# Substitutions in a minibinder against a DUF1330 domain-containing protein

The target is a DUF1330 domain-containing protein from Actinomycetota.

Target sequence: MAITPNTEQFAEYAKSDLAGEVVMLNLLRFARTGASEKESGAAAYSRYGDQVTKMVEAQGGTIVWSGRPHHVFIGDPEADQWDAAVLVMYPSREKFIEMVSTPEYNDAHKDRESGLEATVVLACEPAPLFRVLDG

Starting binder sequence: SRQARAIRIAKYFARWLRLNPAALRKRQGGETVAQAAERLLRALLSVIEDAGATPAELRAFTAAFYGSGSDDPFETLLELFEAWLDEAERRQ

Predicted complex (target, then binder):
């Protein structure tokens, strides 16, 4: 179950020629428990979230939207169910990569790992809808 | 410059690999160690090429890897990657 990037995914992003802002679309599914049976996965992730919000802001980023998906209106009610959705803006992919490559982030990342059953993280180029849809 | 930015980003990636030794050594789908190391080699060559490595430098990197005789090919690759990046940075 993927909760971290693999080396090829990271390498490809490290050589991406995308300039400008990036928005990380995060879909999160929490584990039942965190690092111990006495803590929920959501609580473990919340501890990570508090630490990482400060790191995001230090890199010039911001949480631009967050929400709780609680109903699959279209899709598979089991496979497409997520517990949280978060959009985080960074001024550049370099700022994101710098943040995730620090010892401080990687230490905090252990709480993230213990709190998640699954995640998808998509790096998105912000664009108006007509440009997104123009093929 | 674009090249200077590519070198900085690649150095962050190298640091991430240092901090994530399990990711560095990850084997997929029944790969042998040699197959996984060669997959890492290809990914690293792609990154240094994007950062401005010449064809001669790519060949030298590959030759240094295969000529190393190392017990830990993943560590050897990361050391070679770090060394190329340090030298590339100095030339900036």
């Amino acid at each position: 179950m993927a909760i971290t990037p693999n080396t090829e995914q990271f390498a490809e992003y490290a050589k991406s020629d995308l300039a400008g802002e990036v928005v990380m679309l995060n879909l999160l599914r929490f584990a039942r428990t965190g690092a111990s049976e006495k803590e929920s996965g959501a609580a473990a992730y919340s501890r990570y979230g508090d630490q990482v919000t400060k790191m995001v802001e230090a890199q010039g980023g911001t949480i631009v939207w967050s929400g709780r998906p609680h109903h699959v209106f279209i899709g598979d009610p089991e496979a497409d169910q997520w517990d949280a959705a978060v959009l985080v803006m960074y001024p550049s992919r370099e700022k994101f990569i710098e943040m995730v490559s620090t010892p401080e982030y990687n230490d905090a990342h252990k709480d993230r790992e213990s709190g998640l059953e699954a995640t998808v993280v998509l790096a998105c180029e912000p664009a108006p809808l007509f440009r997104v849809l123009d093929g | 410059s674009r090249q200077a930015r590519a070198i900085r980003i690649a150095k962050y990636f190298a640091r991430w690999l240092r901090l994530n030794p399990a990711a560095l050594r990850k084997r997929q789908g029944g790969e042998t160690v040699a197959q996984a190391a060669e997959r890492l080699l290809r990914a690293l060559l792609s990154v240094i090429e994007d950062a401005g490595a010449t064809p001669a430098e790519l060949r030298a990197f590959t030759a240094a890897f295969y000529g190393s005789g190392s017990d830990d090919p993943f560590e050897t690759l990361l050391e070679l990657f770090e060394a190329w990046l340090d030298e590339a940075e100095r030339r900036q």

All structures and binding outcomes below are computed predictions, not measurements.

## Trial 1: L19E

L19E, in binder helix 1, ranks about level with the starting design, which remains the running best. Glu19 still lies against target Pro103 and Asn106 but loses the leucine's contact with Thr102. Binder Arg15 gains hydrogen bonds to target Ser101 and the Glu98 backbone, which may offset the loss.

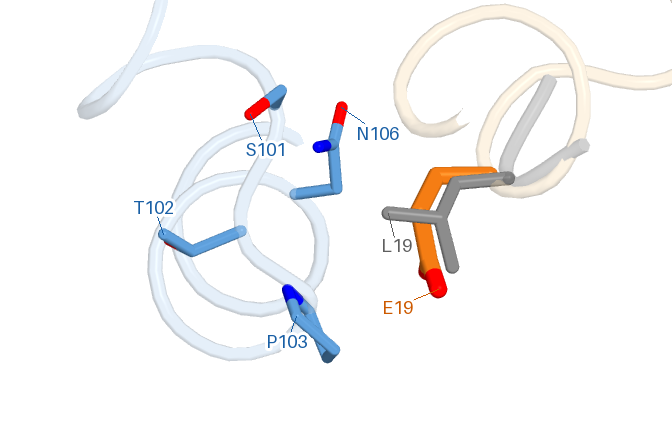
L19E, with the old side chain in gray, the new one in orange, and target Ser101, Thr102, Pro103 and Asn106 in blue. Only one of the repeated predictions is pictured each time, with dashes for its possible hydrogen bonds; the discussion ignores those that don't recur across predictions.

## Trial 2: R5Y + F13L

R5Y + F13L, both in helix 1, comes out far behind in the prediction and is dropped. Tyr5 replaces a like-charge approach to target Arg93 with a hydrogen bond, which looks favorable. Leu13 keeps target Phe10 and Ala11 but no longer reaches Thr7 or Ala14, and binder Val47 loses target Ala11. Poorer coverage of this largely nonpolar patch is the likelier cause, although neither substitution is isolated.

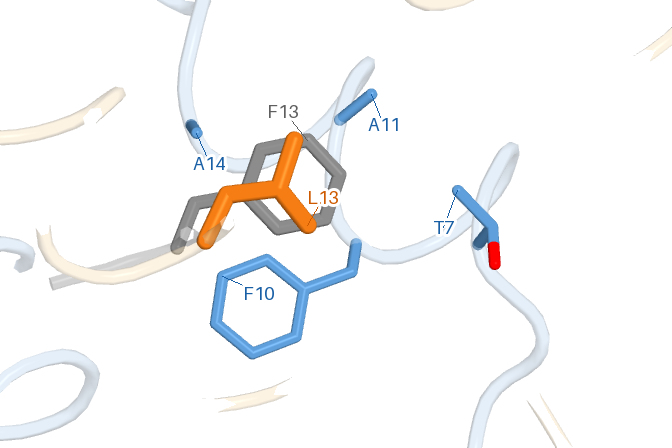
F13L with target Thr7, Phe10, Ala11 and Ala14.

## Trial 3: D50H + T76V

D50H + T76V leaves the modelled interaction essentially unchanged and is not kept. In helix 3, His50 retains the aspartate's contact with target Lys15 and adds a hydrogen bond to its backbone, with no evident net benefit. Position 76, in helix 5, has no consistent target contact as either residue.

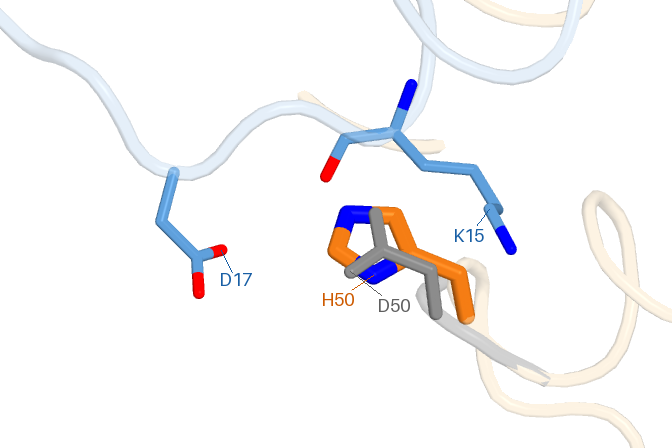
D50H beside target Lys15 and Asp17.

## Trial 4: F13D + R39E

F13D + R39E ranks far lower and is discarded. The binder can no longer be placed reliably, so only the old contacts offer an explanation. Aspartate would put a charge where Phe13 covers target Phe10, Ala11 and Ala14. In helix 3, glutamate would turn the salt bridge from Arg39 to target Glu8 into a repulsion. Either or both could be responsible.

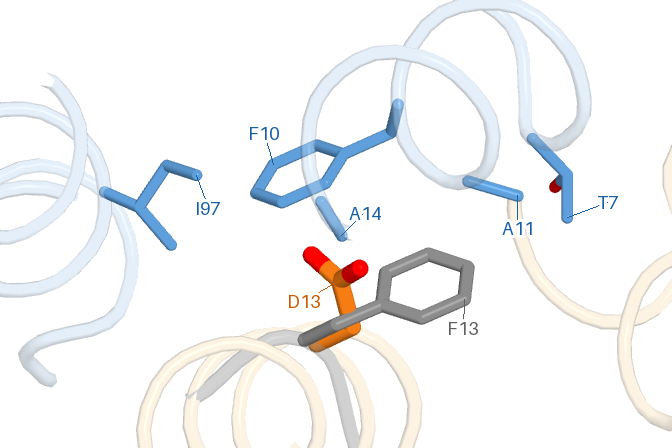
F13D laid onto the earlier design's pose, with target Thr7, Phe10, Ala11, Ala14 and Ile97.

## Trial 5: R5Y + R39H

With R5Y + R39H the modelled interaction gets weaker, so the starting design stands. Tyr5 rests against target Glu94 and removes the positive charge near Arg93. His39 only grazes target Glu8, where the longer, charged arginine forms a salt bridge. That loss plausibly explains the decline, but a cost from Tyr5 cannot be excluded.

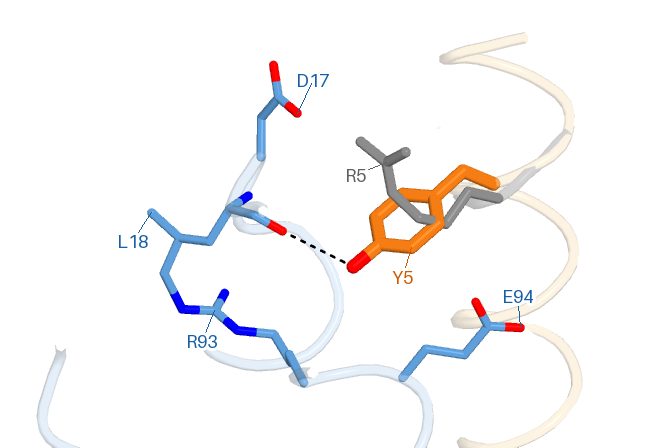
R5Y with target Asp17, Leu18, Arg93 and Glu94.

## Trial 6: A23V

A23V, in helix 2, comes out ahead in the prediction and becomes the running best. The backbone hydrogen bond from Ala23 to target Thr7 gives way to light contacts with target Thr4, Pro5 and Thr7, and binder Phe13 also loses touch with that threonine. Valine may fill space beside the target's N-terminal loop, but the contacts do not clearly explain the gain.

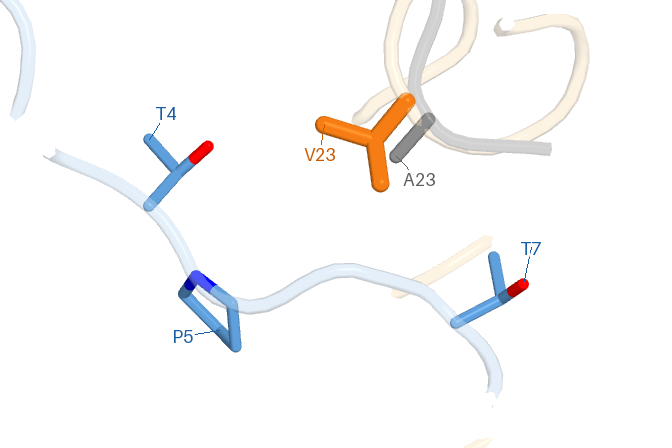
A23V next to target Thr4, Pro5 and Thr7.

## Trial 7: A43T + D50H

A43T + D50H, both in helix 3, ranks higher and is carried forward. Thr43 brushes target Thr7 and Glu8 as well as Ala11, which alanine already approaches. His50 removes a negative charge near target Asp17 and hydrogen-bonds to the Lys15 backbone, while binder Val47 gains contact with that lysine. Since D50H brings no net gain in trial 3, the benefit may depend on Thr43 or on the combination with Val23.

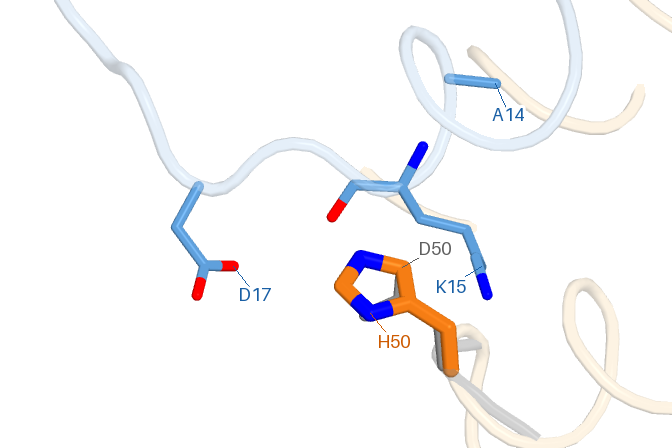
D50H with target Ala14, Lys15 and Asp17.

## Trial 8: R8Q

R8Q, in helix 1, makes little difference to the ranking and is not adopted. The salt bridge from Arg8 to target Glu94 shrinks to a marginal contact. This ion pair appears dispensable, as salt bridges often are when water competes for both partners.

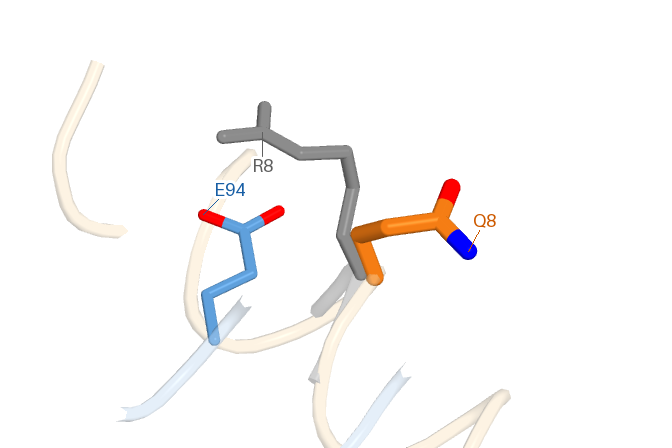
R8Q opposite target Glu94.

## Trial 9: H50S

H50S comes out about even in the prediction, and His50 stays. Serine still touches target Lys15 but lacks the hydrogen bond to its backbone. Together with trial 3, this suggests that the bond contributes little.

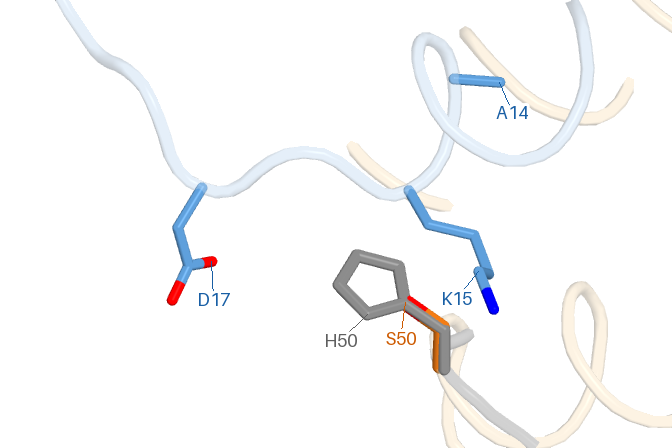
H50S near target Ala14, Lys15 and Asp17.

## Trial 10: Y12W + L17A

Y12W + L17A, both in helix 1, weakens the modelled interaction and is rejected. Trp12 keeps the tyrosine's contacts with target Ile97 and Glu98, adding Glu94 and a backbone hydrogen bond to Ser101. Ala17 loses the leucine's contact with target Thr7, which binder Phe13 and Trp16 now touch. Shortening Leu17 may cost more than the larger ring adds, though the effects are not separated.

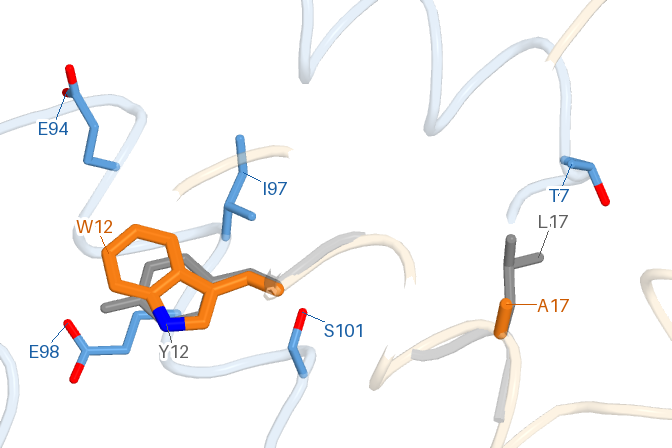
Y12W + L17A with target Thr7, Glu94, Ile97, Glu98 and Ser101.

## Trial 11: R15Q + R59D

R15Q + R59D ranks alongside the running best without replacing it. Arg15 only skims target Ser101, whereas Gln15 hydrogen-bonds to its backbone. Position 59, in helix 4, has no lasting target contact before or after. Both sites seem to tolerate these polar replacements.

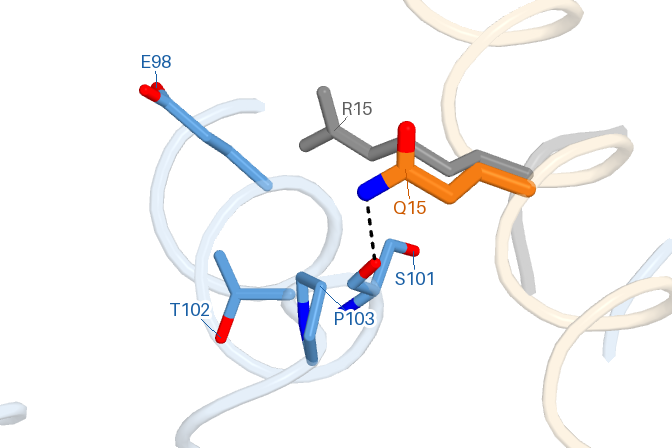
R15Q with target Glu98, Ser101, Thr102 and Pro103.

## Trial 12: R5K + L40V

With R5K + L40V the modelled interaction gets stronger, giving a new running best. Arg5, by now in a salt bridge with target Glu94, becomes a lysine that touches Glu94 and sits near the like charge of Arg93, hardly an obvious improvement. Position 40, in helix 3, does not engage the target, yet binder Gln28 and Thr43 gain hydrogen bonds to target Glu8. The smaller valine may let the binder settle differently, but neither substitution is tested alone.

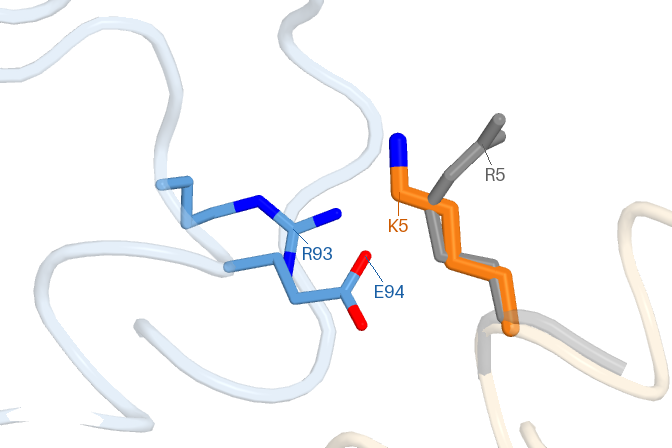
R5K beside target Arg93 and Glu94.

## Trial 13: Y12R

Y12R falls behind in the prediction, so Tyr12 is retained. Arginine preserves the contacts with target Ile97 and Glu98 and even adds a salt bridge to Glu98. A flat aromatic ring probably covers the nonpolar isoleucine better than a flexible, charged chain does.

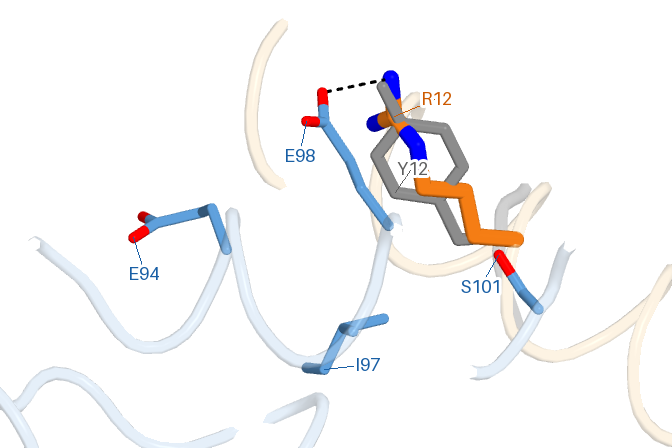
Y12R with target Glu94, Ile97, Glu98 and Ser101.

## Trial 14: I9V + V47I

I9V + V47I ranks lower and is set aside. In helix 1, Val9 still meets target Ala14, Glu94 and Ile97, and in helix 3, Ile47 still meets target Ala11 and Lys15. Binder Leu17, however, loses target Thr7. The unchanged partners explain little, though removing one carbon and adding another elsewhere may disturb a close fit.

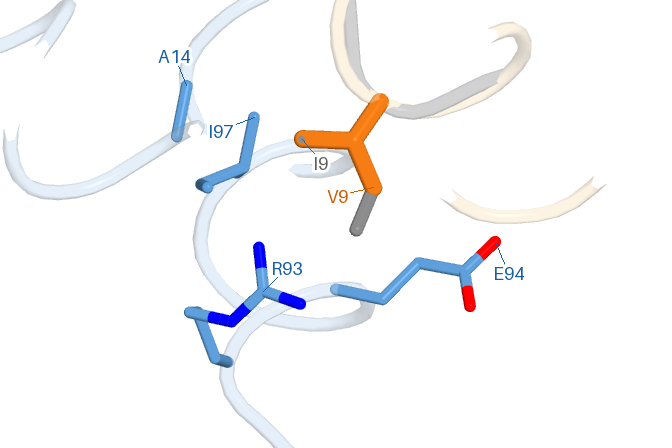
I9V among target Ala14, Arg93, Glu94 and Ile97.

## Trial 15: R15L + L19V

R15L + L19V gives a weaker modelled interaction and is not kept. Leu15 lies against target Ser101 as arginine does, while the shorter Val19 keeps target Asn106 but loses Pro103. Because Glu19 retains that proline in trial 1 with no net penalty, reach may matter at position 19. Losing a polar side chain at position 15 could also contribute.

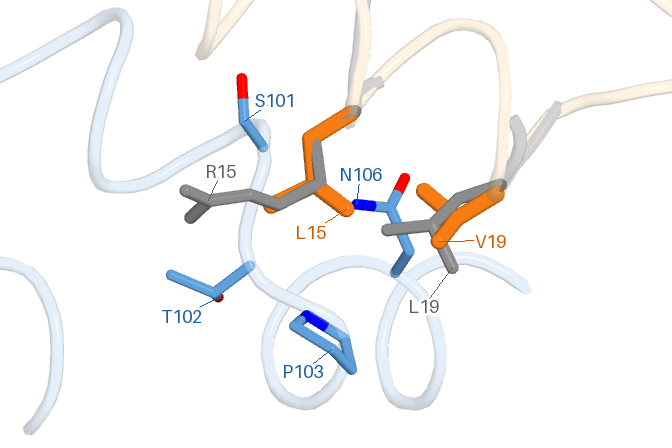
R15L + L19V with target Ser101, Thr102, Pro103 and Asn106.

## Trial 16: K5R + W16P

K5R + W16P comes out far behind in the prediction and is discarded. No reliable binding arrangement emerges. Arg5 is compatible with earlier designs, so suspicion falls on Pro16. It removes the ring that lies against target Pro5, Phe10 and Ser101 and, lacking a backbone amide hydrogen, may distort helix 1.

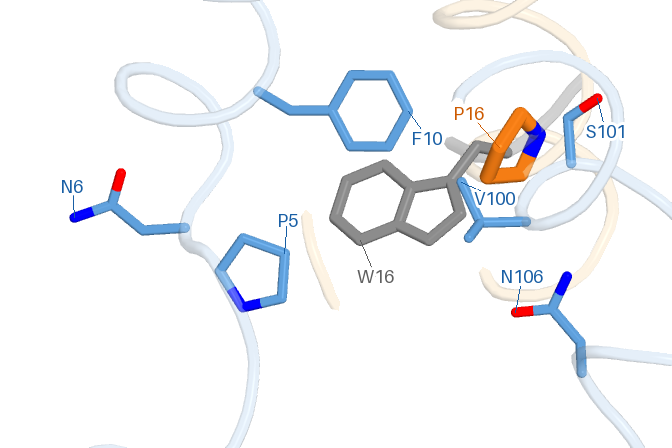
W16P laid onto the earlier design's pose, with target Pro5, Asn6, Phe10, Val100, Ser101 and Asn106.

## Trial 17: W16L

W16L ranks far lower, and Trp16 stays. Leucine keeps target Phe10 and Ser101 and picks up Val100, but loses Pro5. Binder Leu17 and Leu19 also lose target Thr7 and Asn106, respectively. Since leucine is both hydrophobic and well suited to helices, this single substitution points to a need for the size and shape of the indole ring.

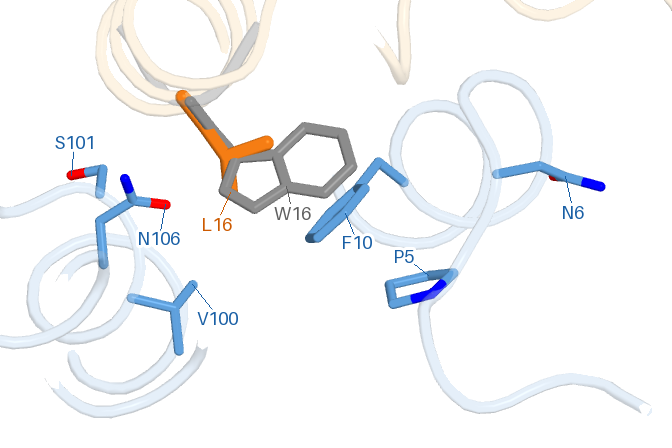
W16L with target Pro5, Asn6, Phe10, Val100, Ser101 and Asn106.

## Trial 18: L17A + R39V

With L17A + R39V the modelled interaction gets weaker, leaving the running best unchanged. Ala17 loses target Thr7, and Val39 touches target Glu8 but cannot form the salt bridge. Binder Gln28 and Thr43 lose their hydrogen bonds to that glutamate, and Trp16 trades target Pro5 for Thr7. A new hydrogen bond from binder His50 to target Asp17 evidently does not compensate. Either substitution could account for the decline.

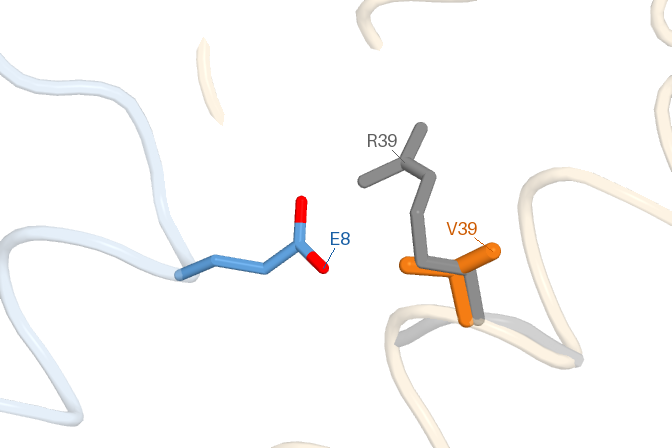
R39V opposite target Glu8.

## Final design and interface preferences

The overall best design is that of trial 12. It carries R5K + A23V + L40V + A43T + D50H and ranks far higher than the start, with a confidently predicted interface.

Final binder sequence: SRQAKAIRIAKYFARWLRLNPAVLRKRQGGETVAQAAERVLRTLLSVIEHAGATPAELRAFTAAFYGSGSDDPFETLLELFEAWLDEAERRQ

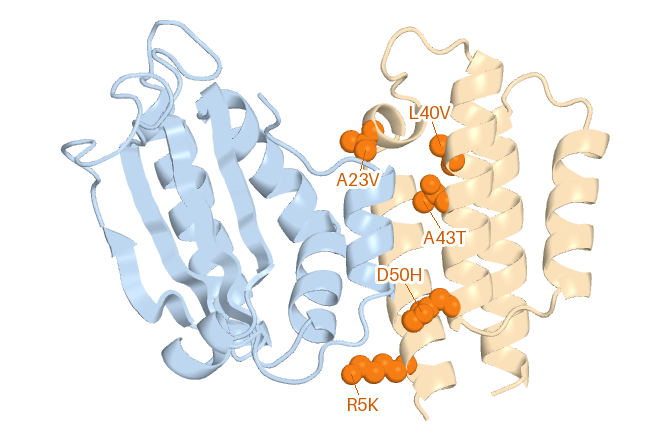
The final complex, with the target in pale blue, the binder in pale orange and the side chains that differ from the start as orange spheres.

The predictions favor a large hydrophobic face on binder helix 1. The clearest requirement is Trp16, against target Pro5, Phe10 and Ser101, and Tyr12 is preferred to arginine over target Ile97. Paired substitutions give less direct support to Phe13 over target Phe10 and Ala11, and to the aliphatic binder residues Ile9, Leu17, Leu19 and Val47.

Around this face, the predictions favor hydrogen-bond donors and a positive charge at target Glu8, supplied by binder Gln28, Thr43 and Arg39. They also prefer valine to alanine at binder position 23, while Lys5 with Val40, and Thr43 with His50, are supported only as pairs. Binder positions 8, 15 and 50 appear to accept other polar residues.

The changes to avoid, on this computed evidence, are smaller or charged replacements for the aromatic residues, proline within helix 1, and loss of the positive charge facing target Glu8. An extra hydrogen bond or salt bridge is not expected to make up for a poorer nonpolar fit.